# Reshaping a minibinder for a bacterial chemoreceptor protein

Our target was a chemoreceptor zinc-binding domain-containing protein from Alphaproteobacteria.

Target sequence: MKQPALAQEINNAIGAHGMWKLRLRTAISMGSSDVDPRTACRDDQCPFGKWIHGPTIDTATRAGMPYQVVRRLHREFHESAGKVLSLALSSRAAEADALYNGEFIPRSEKLVRALTKWKGEVS

Starting minibinder: NIFSEEEQEEYEEEHPYDYSDEAIELIIMEADAQIYRLYLKYLKGEISEEEYERIKLRILELLAETQETEELREKFRRVLRRYKARNQ

The two are predicted to dock like this:
Amino acid sequence: MKQPALAQEINNAIGAHGMWKLRLRTAISMGSSDVDPRTACRDDQCPFGKWIHGPTIDTATRAGMPYQVVRRLHREFHESAGKVLSLALSSRAAEADALYNGEFIPRSEKLVRALTKWKGEVS
Amino acid sequence: NIFSEEEQEEYEEEHPYDYSDEAIELIIMEADAQIYRLYLKYLKGEISEEEYERIKLRILELLAETQETEELREKFRRVLRRYKARNQ
């Protein structure tokens, strides 16, 4: 079944979360960022997070596997992003790099793949 | 969660993924913004020209890493050309 509003939300999320690989890599390289780690670690502060935790999602979607998997992967994504960013901003670049490659990248790829699959199902 | 591990793994399995033109544009915009902030640091004397060029190249390398397929690379090139035209 086509769901254009849902497809658009998912598409926006793919772009917004896809760019975090670059955002964190540059934060590690520069030791600075305009993003607060306390915000980055939360799964309810980004626009997609506000939407996925918000009241507008219908019962069928909320009960579905794509929603439930994506919600978990999105939380895990932000938890890892916050940790990497916190390390990068604390002059712990080597530790941030290790966590980035060992934890964040796999979580980011899982989230983007799940979002892409969900988008295809509702487009 | 009432879904089996096998069912959930289907969504987590490694599979090809694609970015829409809009998603690619967001990634390009982030790269462009990061390079611009880096350039400002160089102009302020906070980093050397060598450091600026090295980090800029790393940003561009990471951007290339998101091009996993020839189809995606072609989409990326097209969106990049369109983006550059609008921002001149």
């Amino acid at each position: 079944m086509k769901q254009p509003a849902l497809a658009q939300e998912i598409n926006n999320a793919i772009g917004a979360h896809g760019m975090w690989k670059l955002r964190l890599r540059t934060a590690i390289s520069m030791g600075s960022s305009d993003v607060d780690p306390r915000t980055a670690c939360r799964d309810d502060q980004c626009p997609f997070g506000k939407w996925i935790h918000g009241p507008t999602i219908d019962t069928a979607t909320r009960a579905g596997m794509p929603y439930q998997v994506v919600r978990r992967l999105h939380r895990e994504f932000h938890e890892s992003a916050g940790k990497v960013l916190s390390l990068a901003l604390s002059s712990r670049a080597a530790e941030a790099d290790a966590l980035y490659n060992g934890e964040f990248i796999p979580r980011s790829e899982k989230l983007v793949r799940a979002l892409t699959k969900w988008k295809g199902e509702v487009s | 969660n009432i879904f089996s591990e096998e069912e959930q793994e289907e969504y987590e399995e490694e599979h090809p993924y694609d970015y829409s033109d809009e998603a690619i544009e967001l990634i390009i915009m982030e790269a462009d913004a990061q390079i611009y902030r880096l350039y400002l640091k160089y102009l302020k004397g906070e980093i050397s020209e060598e450091e600026y060029e090295r980090i800029k190249l790393r940003i561009l390398e990471l951007l290339a890493e998101t091009q996993e397929t020839e189809e995606l690379r072609e989409k990326f090139r097209r969106v990049l050309r369109r983006y550059k035209a609008r921002n001149q």

Every structure and binding effect here was predicted by computation, not measured.

## The first helix and its flanking loops

Let's begin with Q8->E and Y19->H. Carrying both, the binder was predicted to bind like the starting design. In helix 1, E8 stayed against target V69 and added a salt bridge to target R72. In the following loop, histidine gave up the tyrosine's packing against target I14 and V112.

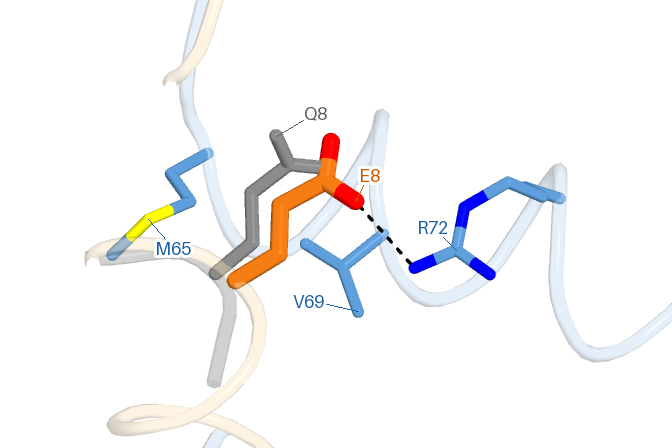
Q8->E near target M65, V69 and R72, with the old side chain gray, the new one orange and target residues blue. In every panel, a dashed line is a polar contact in that particular model; the description keeps to bonds found in a majority of the models.

Introducing E14->D into helix 1 left predicted affinity unchanged. The glutamate had only grazed target R113, so the shorter aspartate, which made no lasting contact, probably had little to lose.

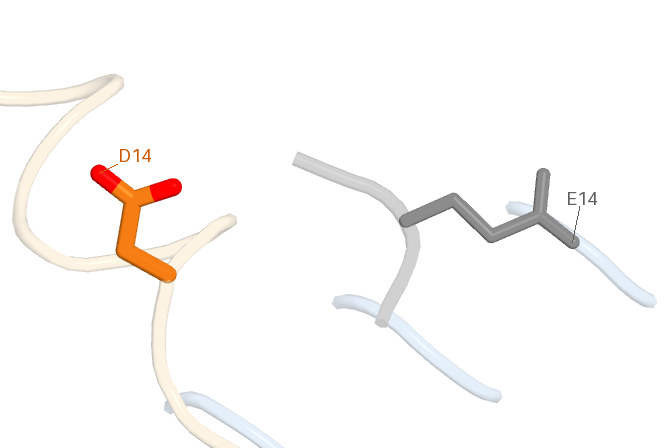
E14->D, with the old binder laid onto the new pose and no target residue close enough to draw.

Compared with the starting design, the candidate carrying F3->V showed no change in computed affinity. The loop phenylalanine had covered target G64, M65 and Q68, while the smaller valine reached only M65. Apparently the ring's extra reach was dispensable.

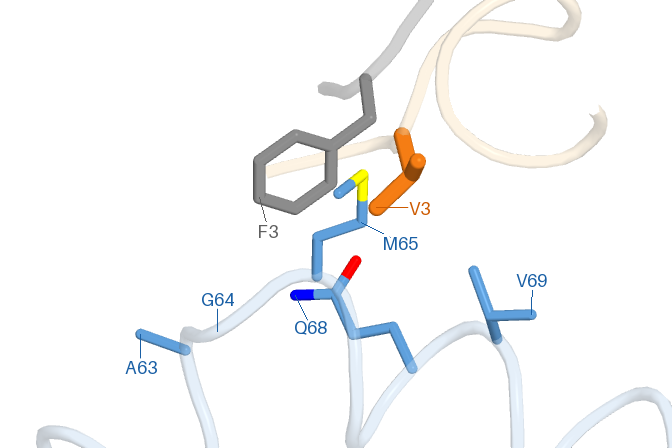
F3->V near target G64, M65 and Q68.

Carrying Q8->E alone, the binder was expected to bind like the starting design. The salt bridge to target R72 reappeared without benefit, perhaps because pairing charges means partly stripping them of water. None of these substitutions was kept.

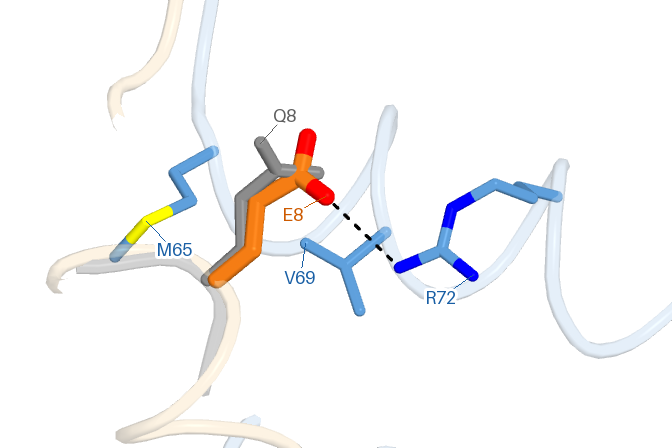
Q8->E near target M65, V69 and R72.

## The second helix and the stretch leading into it

Introducing E30->L into helix 2 sharply decreased predicted affinity. The glutamate had rested against target M19 and L22 and formed a salt bridge with target R23. Leucine cannot make that bridge, but this candidate could not be placed reliably on the target, so the cause remained uncertain.

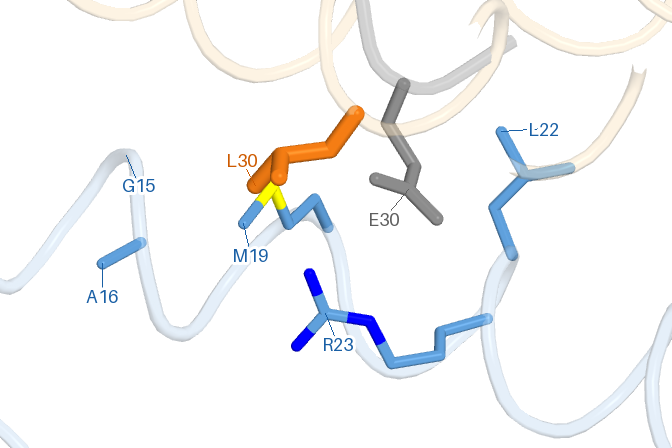
E30->L, with the variant laid onto the earlier design's pose, near target M19, L22 and R23.

Compared with the starting design, the binder carrying D18->P showed a loss of modelled affinity. The loop aspartate had merely brushed target T116. Proline made no stable contact, and binder I27 lost its packing against target M19. Proline's rigid backbone may have suited this loop poorly.

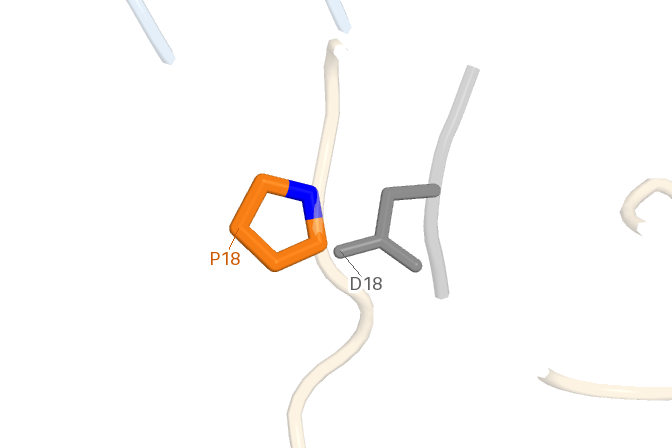
D18->P, with no target residue close enough to draw.

Carrying E12->P in helix 1, the binder was predicted to bind about as well as before. The glutamate had touched target V69 and L73 and paired with target R72. Proline lay against target E109 instead, as the binder shifted and its I2 reached target R113 and A114. New contacts may have offset the losses.

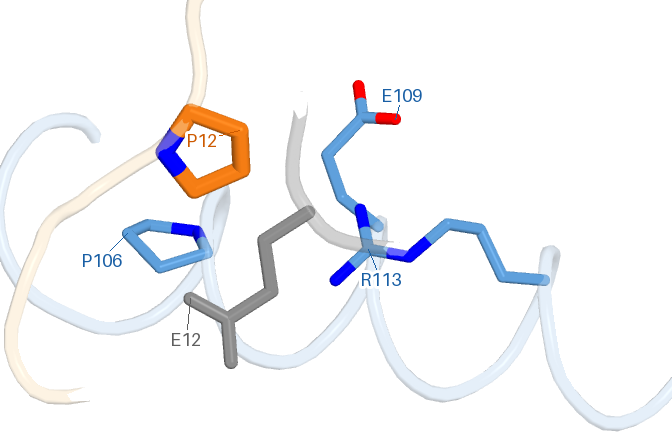
E12->P, with the old binder laid onto the new pose, near target P106, E109 and R113.

Introducing Y17->K and L62->I together left computed affinity unchanged. The loop lysine kept the tyrosine's packing against target V112 and R113, though not T116. It paired with target E109 but sat near the target's positive K21 and R113, so attraction and repulsion may have cancelled. In helix 3, isoleucine kept target L22 and R25 and added K21.

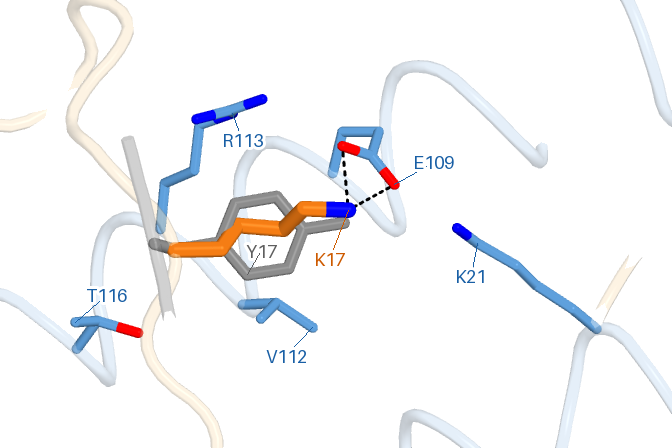
Y17->K near target K21, E109, V112 and R113.

## Where the first helix meets the loop

Compared with the starting design, still the best design so far, the candidate carrying H15->M showed no change in predicted affinity. Histidine had only skimmed target R113 and K117. Methionine settled against that arginine, but the added packing seemed to count for little.

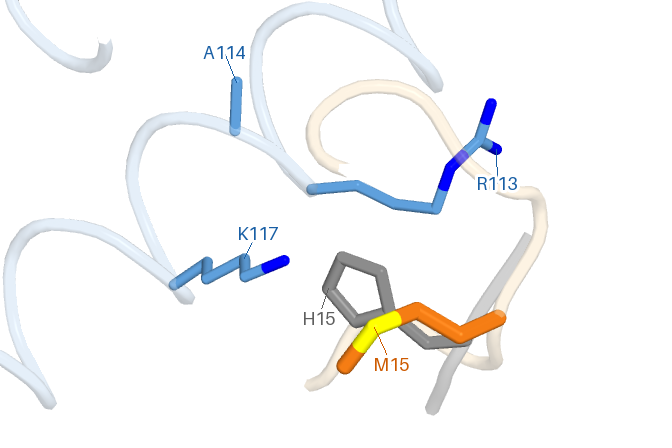
H15->M near target R113, A114 and K117.

What about removing the side chain? Carrying H15->G, the binder was predicted to bind far better, and it became the best design so far. In place of histidine's glancing contacts, the glycine backbone hydrogen-bonded to target R113.

Elsewhere, binder E12 paired with target K110, binder P16 met target T116, and binder Y17 hydrogen-bonded to target K21. Binder E68 also escaped the like charge of target E109. My reading is that glycine's small size and backbone freedom let the whole loop sit better.

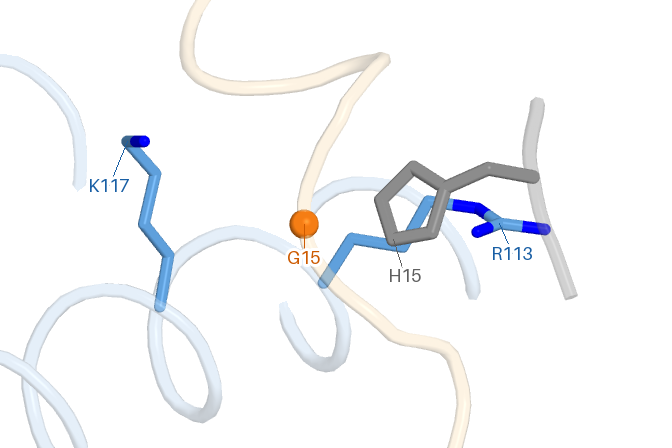
H15->G, with the old binder laid onto the new pose, near target R113 and K117.

Introducing G15->E into this new design greatly decreased its expected affinity. Glutamate gained a salt bridge to target K117, but the backbone bond to target R113 vanished, along with those new contacts of binder E12, P16 and Y17. Loop fit apparently mattered more than an extra charge pair.

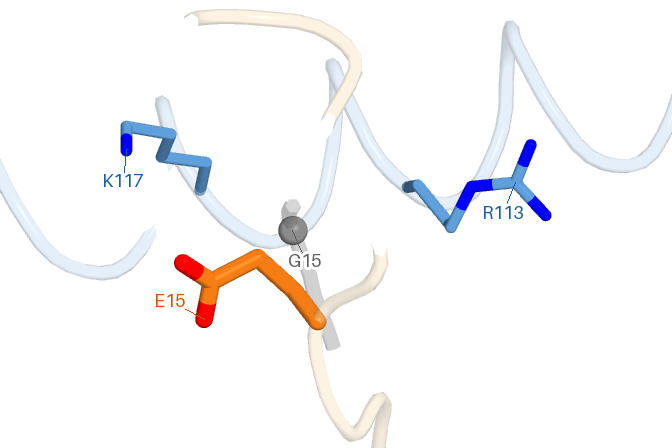
G15->E near target R113 and K117.

Compared with the best design so far, the candidate carrying E14->G and P16->M showed a loss of predicted affinity. Binder position 14 went from no lasting contact to grazing target K117. Methionine traded proline's packing against target T116 and K117 for a backbone hydrogen bond to T116. Either substitution could have loosened the backbone, and we cannot separate them.

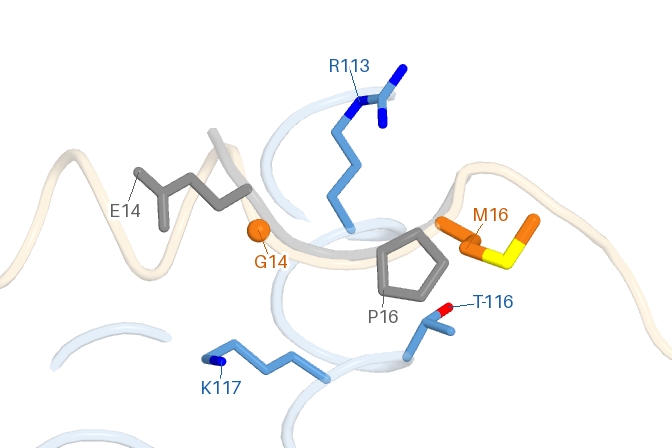
P16->M and E14->G near target R113, T116 and K117.

## The second and third helices and the loops

Carrying E22->R, the binder was modelled to bind worse than the best design so far. The helix 2 glutamate had by now only a faint contact with target N11, and arginine just brushed target N11 and N12. Binder L26 lost target M19, but the contacts offered no clear explanation.

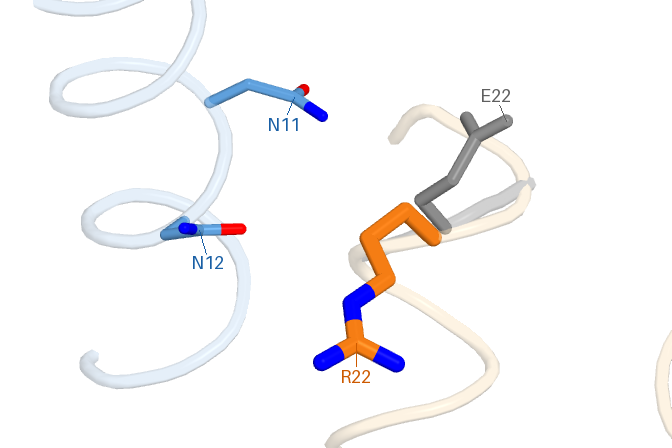
E22->R near target N11 and N12.

Introducing Q34->L into the same helix decreased predicted affinity. Glutamine had hydrogen-bonded to target T26, whereas leucine could only lean against it and target L22. Other contacts came and went, but the result suggested that the threonine's hydroxyl preferred a polar partner.

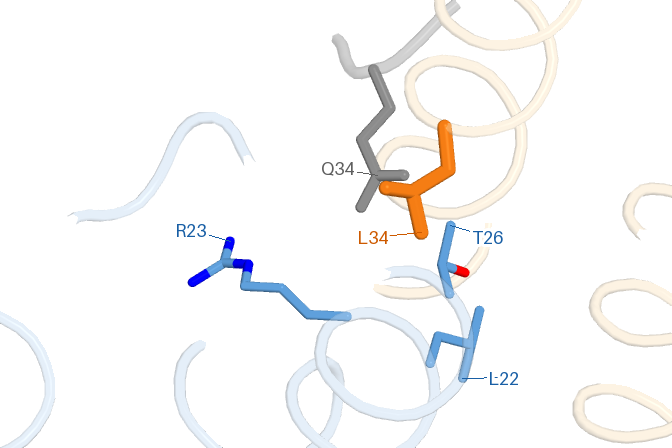
Q34->L near target L22, R23 and T26.

Compared with the best design so far, the binder carrying E30->L and I55->R showed a gain in computed affinity, and both substitutions were kept alongside G15. Leucine held on to target M19 but lost the salt bridge to target R23. In helix 3, arginine lay against target M30, as isoleucine had. Binder Y19 gained a hydrogen bond to target K21, and binder K41 a salt bridge to target D34.

Remember that E30->L alone had fared very badly in the starting design. Here it had both G15 and R55 for company, so its effect may have depended on context, and neither new substitution can take sole credit.

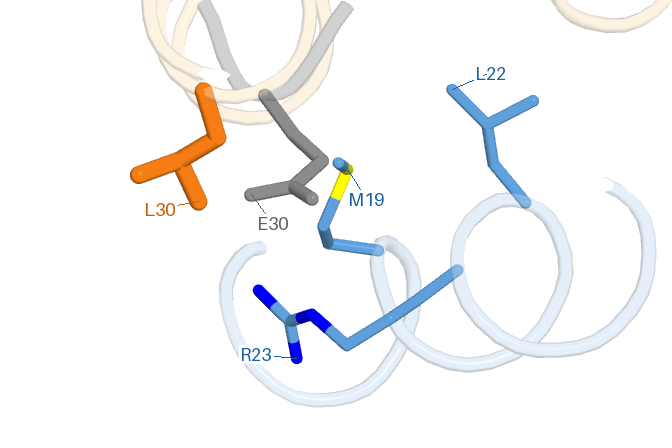
E30->L near target M19, L22 and R23.

Carrying I2->P and Q34->F, the binder was predicted to bind far worse than this updated design. Binder position 2 made no stable contact before or after. Phenylalanine replaced the hydrogen bond to target T26 with packing, and binder K41 lost its bridge to target D34. That pointed toward position 34, without clearing the proline.

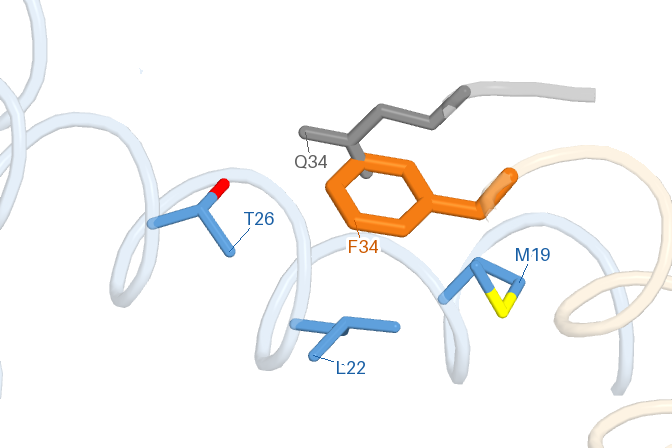
Q34->F near target M19, L22 and T26.

Introducing Y17->E with Q34->F sharply decreased modelled affinity. Phenylalanine again lost the hydrogen bond, only skimming target T26 and D34. Glutamate gave up the tyrosine's bond to target K21 and its packing against target V112 and R113, remaining against the target's negative E109. The backbone bond from binder G15 disappeared too. Either substitution could have done the damage.

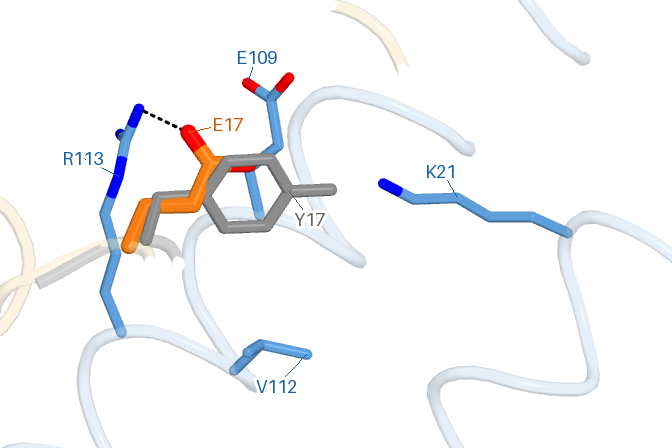
Y17->E near target K21, E109, V112 and R113.

## The whole interface

The best design overall carried H15->G, E30->L and I55->R. It was predicted to bind far better than the start, with a confidently modelled interface.

Final sequence: NIFSEEEQEEYEEEGPYDYSDEAIELIIMLADAQIYRLYLKYLKGEISEEEYERRKLRILELLAETQETEELREKFRRVLRRYKARNQ

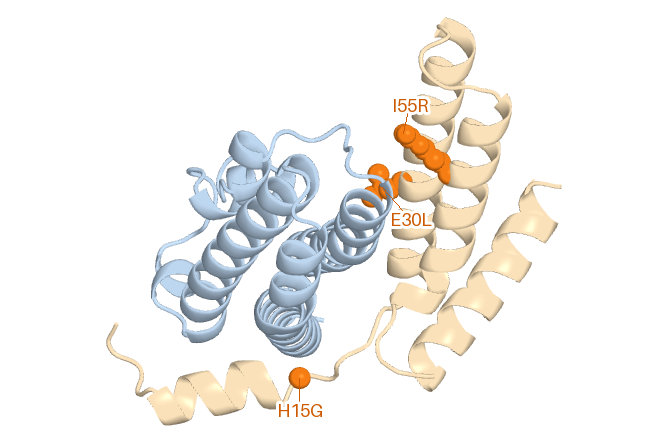
The final complex, with the target pale blue, the binder pale orange and side chains that differ from the start as orange spheres.

So what did this target want? Most clearly, the predictions favored glycine at binder position 15, with its backbone bonded to target R113. They also favored a hydrogen-bonding side chain at binder position 34, where glutamine met target T26. Leucine at 30 and arginine at 55, against target M19 and M30, were favored as a pair with G15 present.

Around these, aromatic and aliphatic residues carried much of the modelled packing: binder Y11 against target M65, P66 and W118, binder Y17 and Y19 around target V112, and binder I59 and L62 against target T26. Binder E12, R37 and K41 supplied complementary charges. None of these was shown to be essential on its own.

The predictions argued against glutamate at binder position 15, proline at 18, arginine at 22 and hydrophobic replacements at 34. They favored a well-seated loop and a matched hydrogen bond over simply adding salt bridges.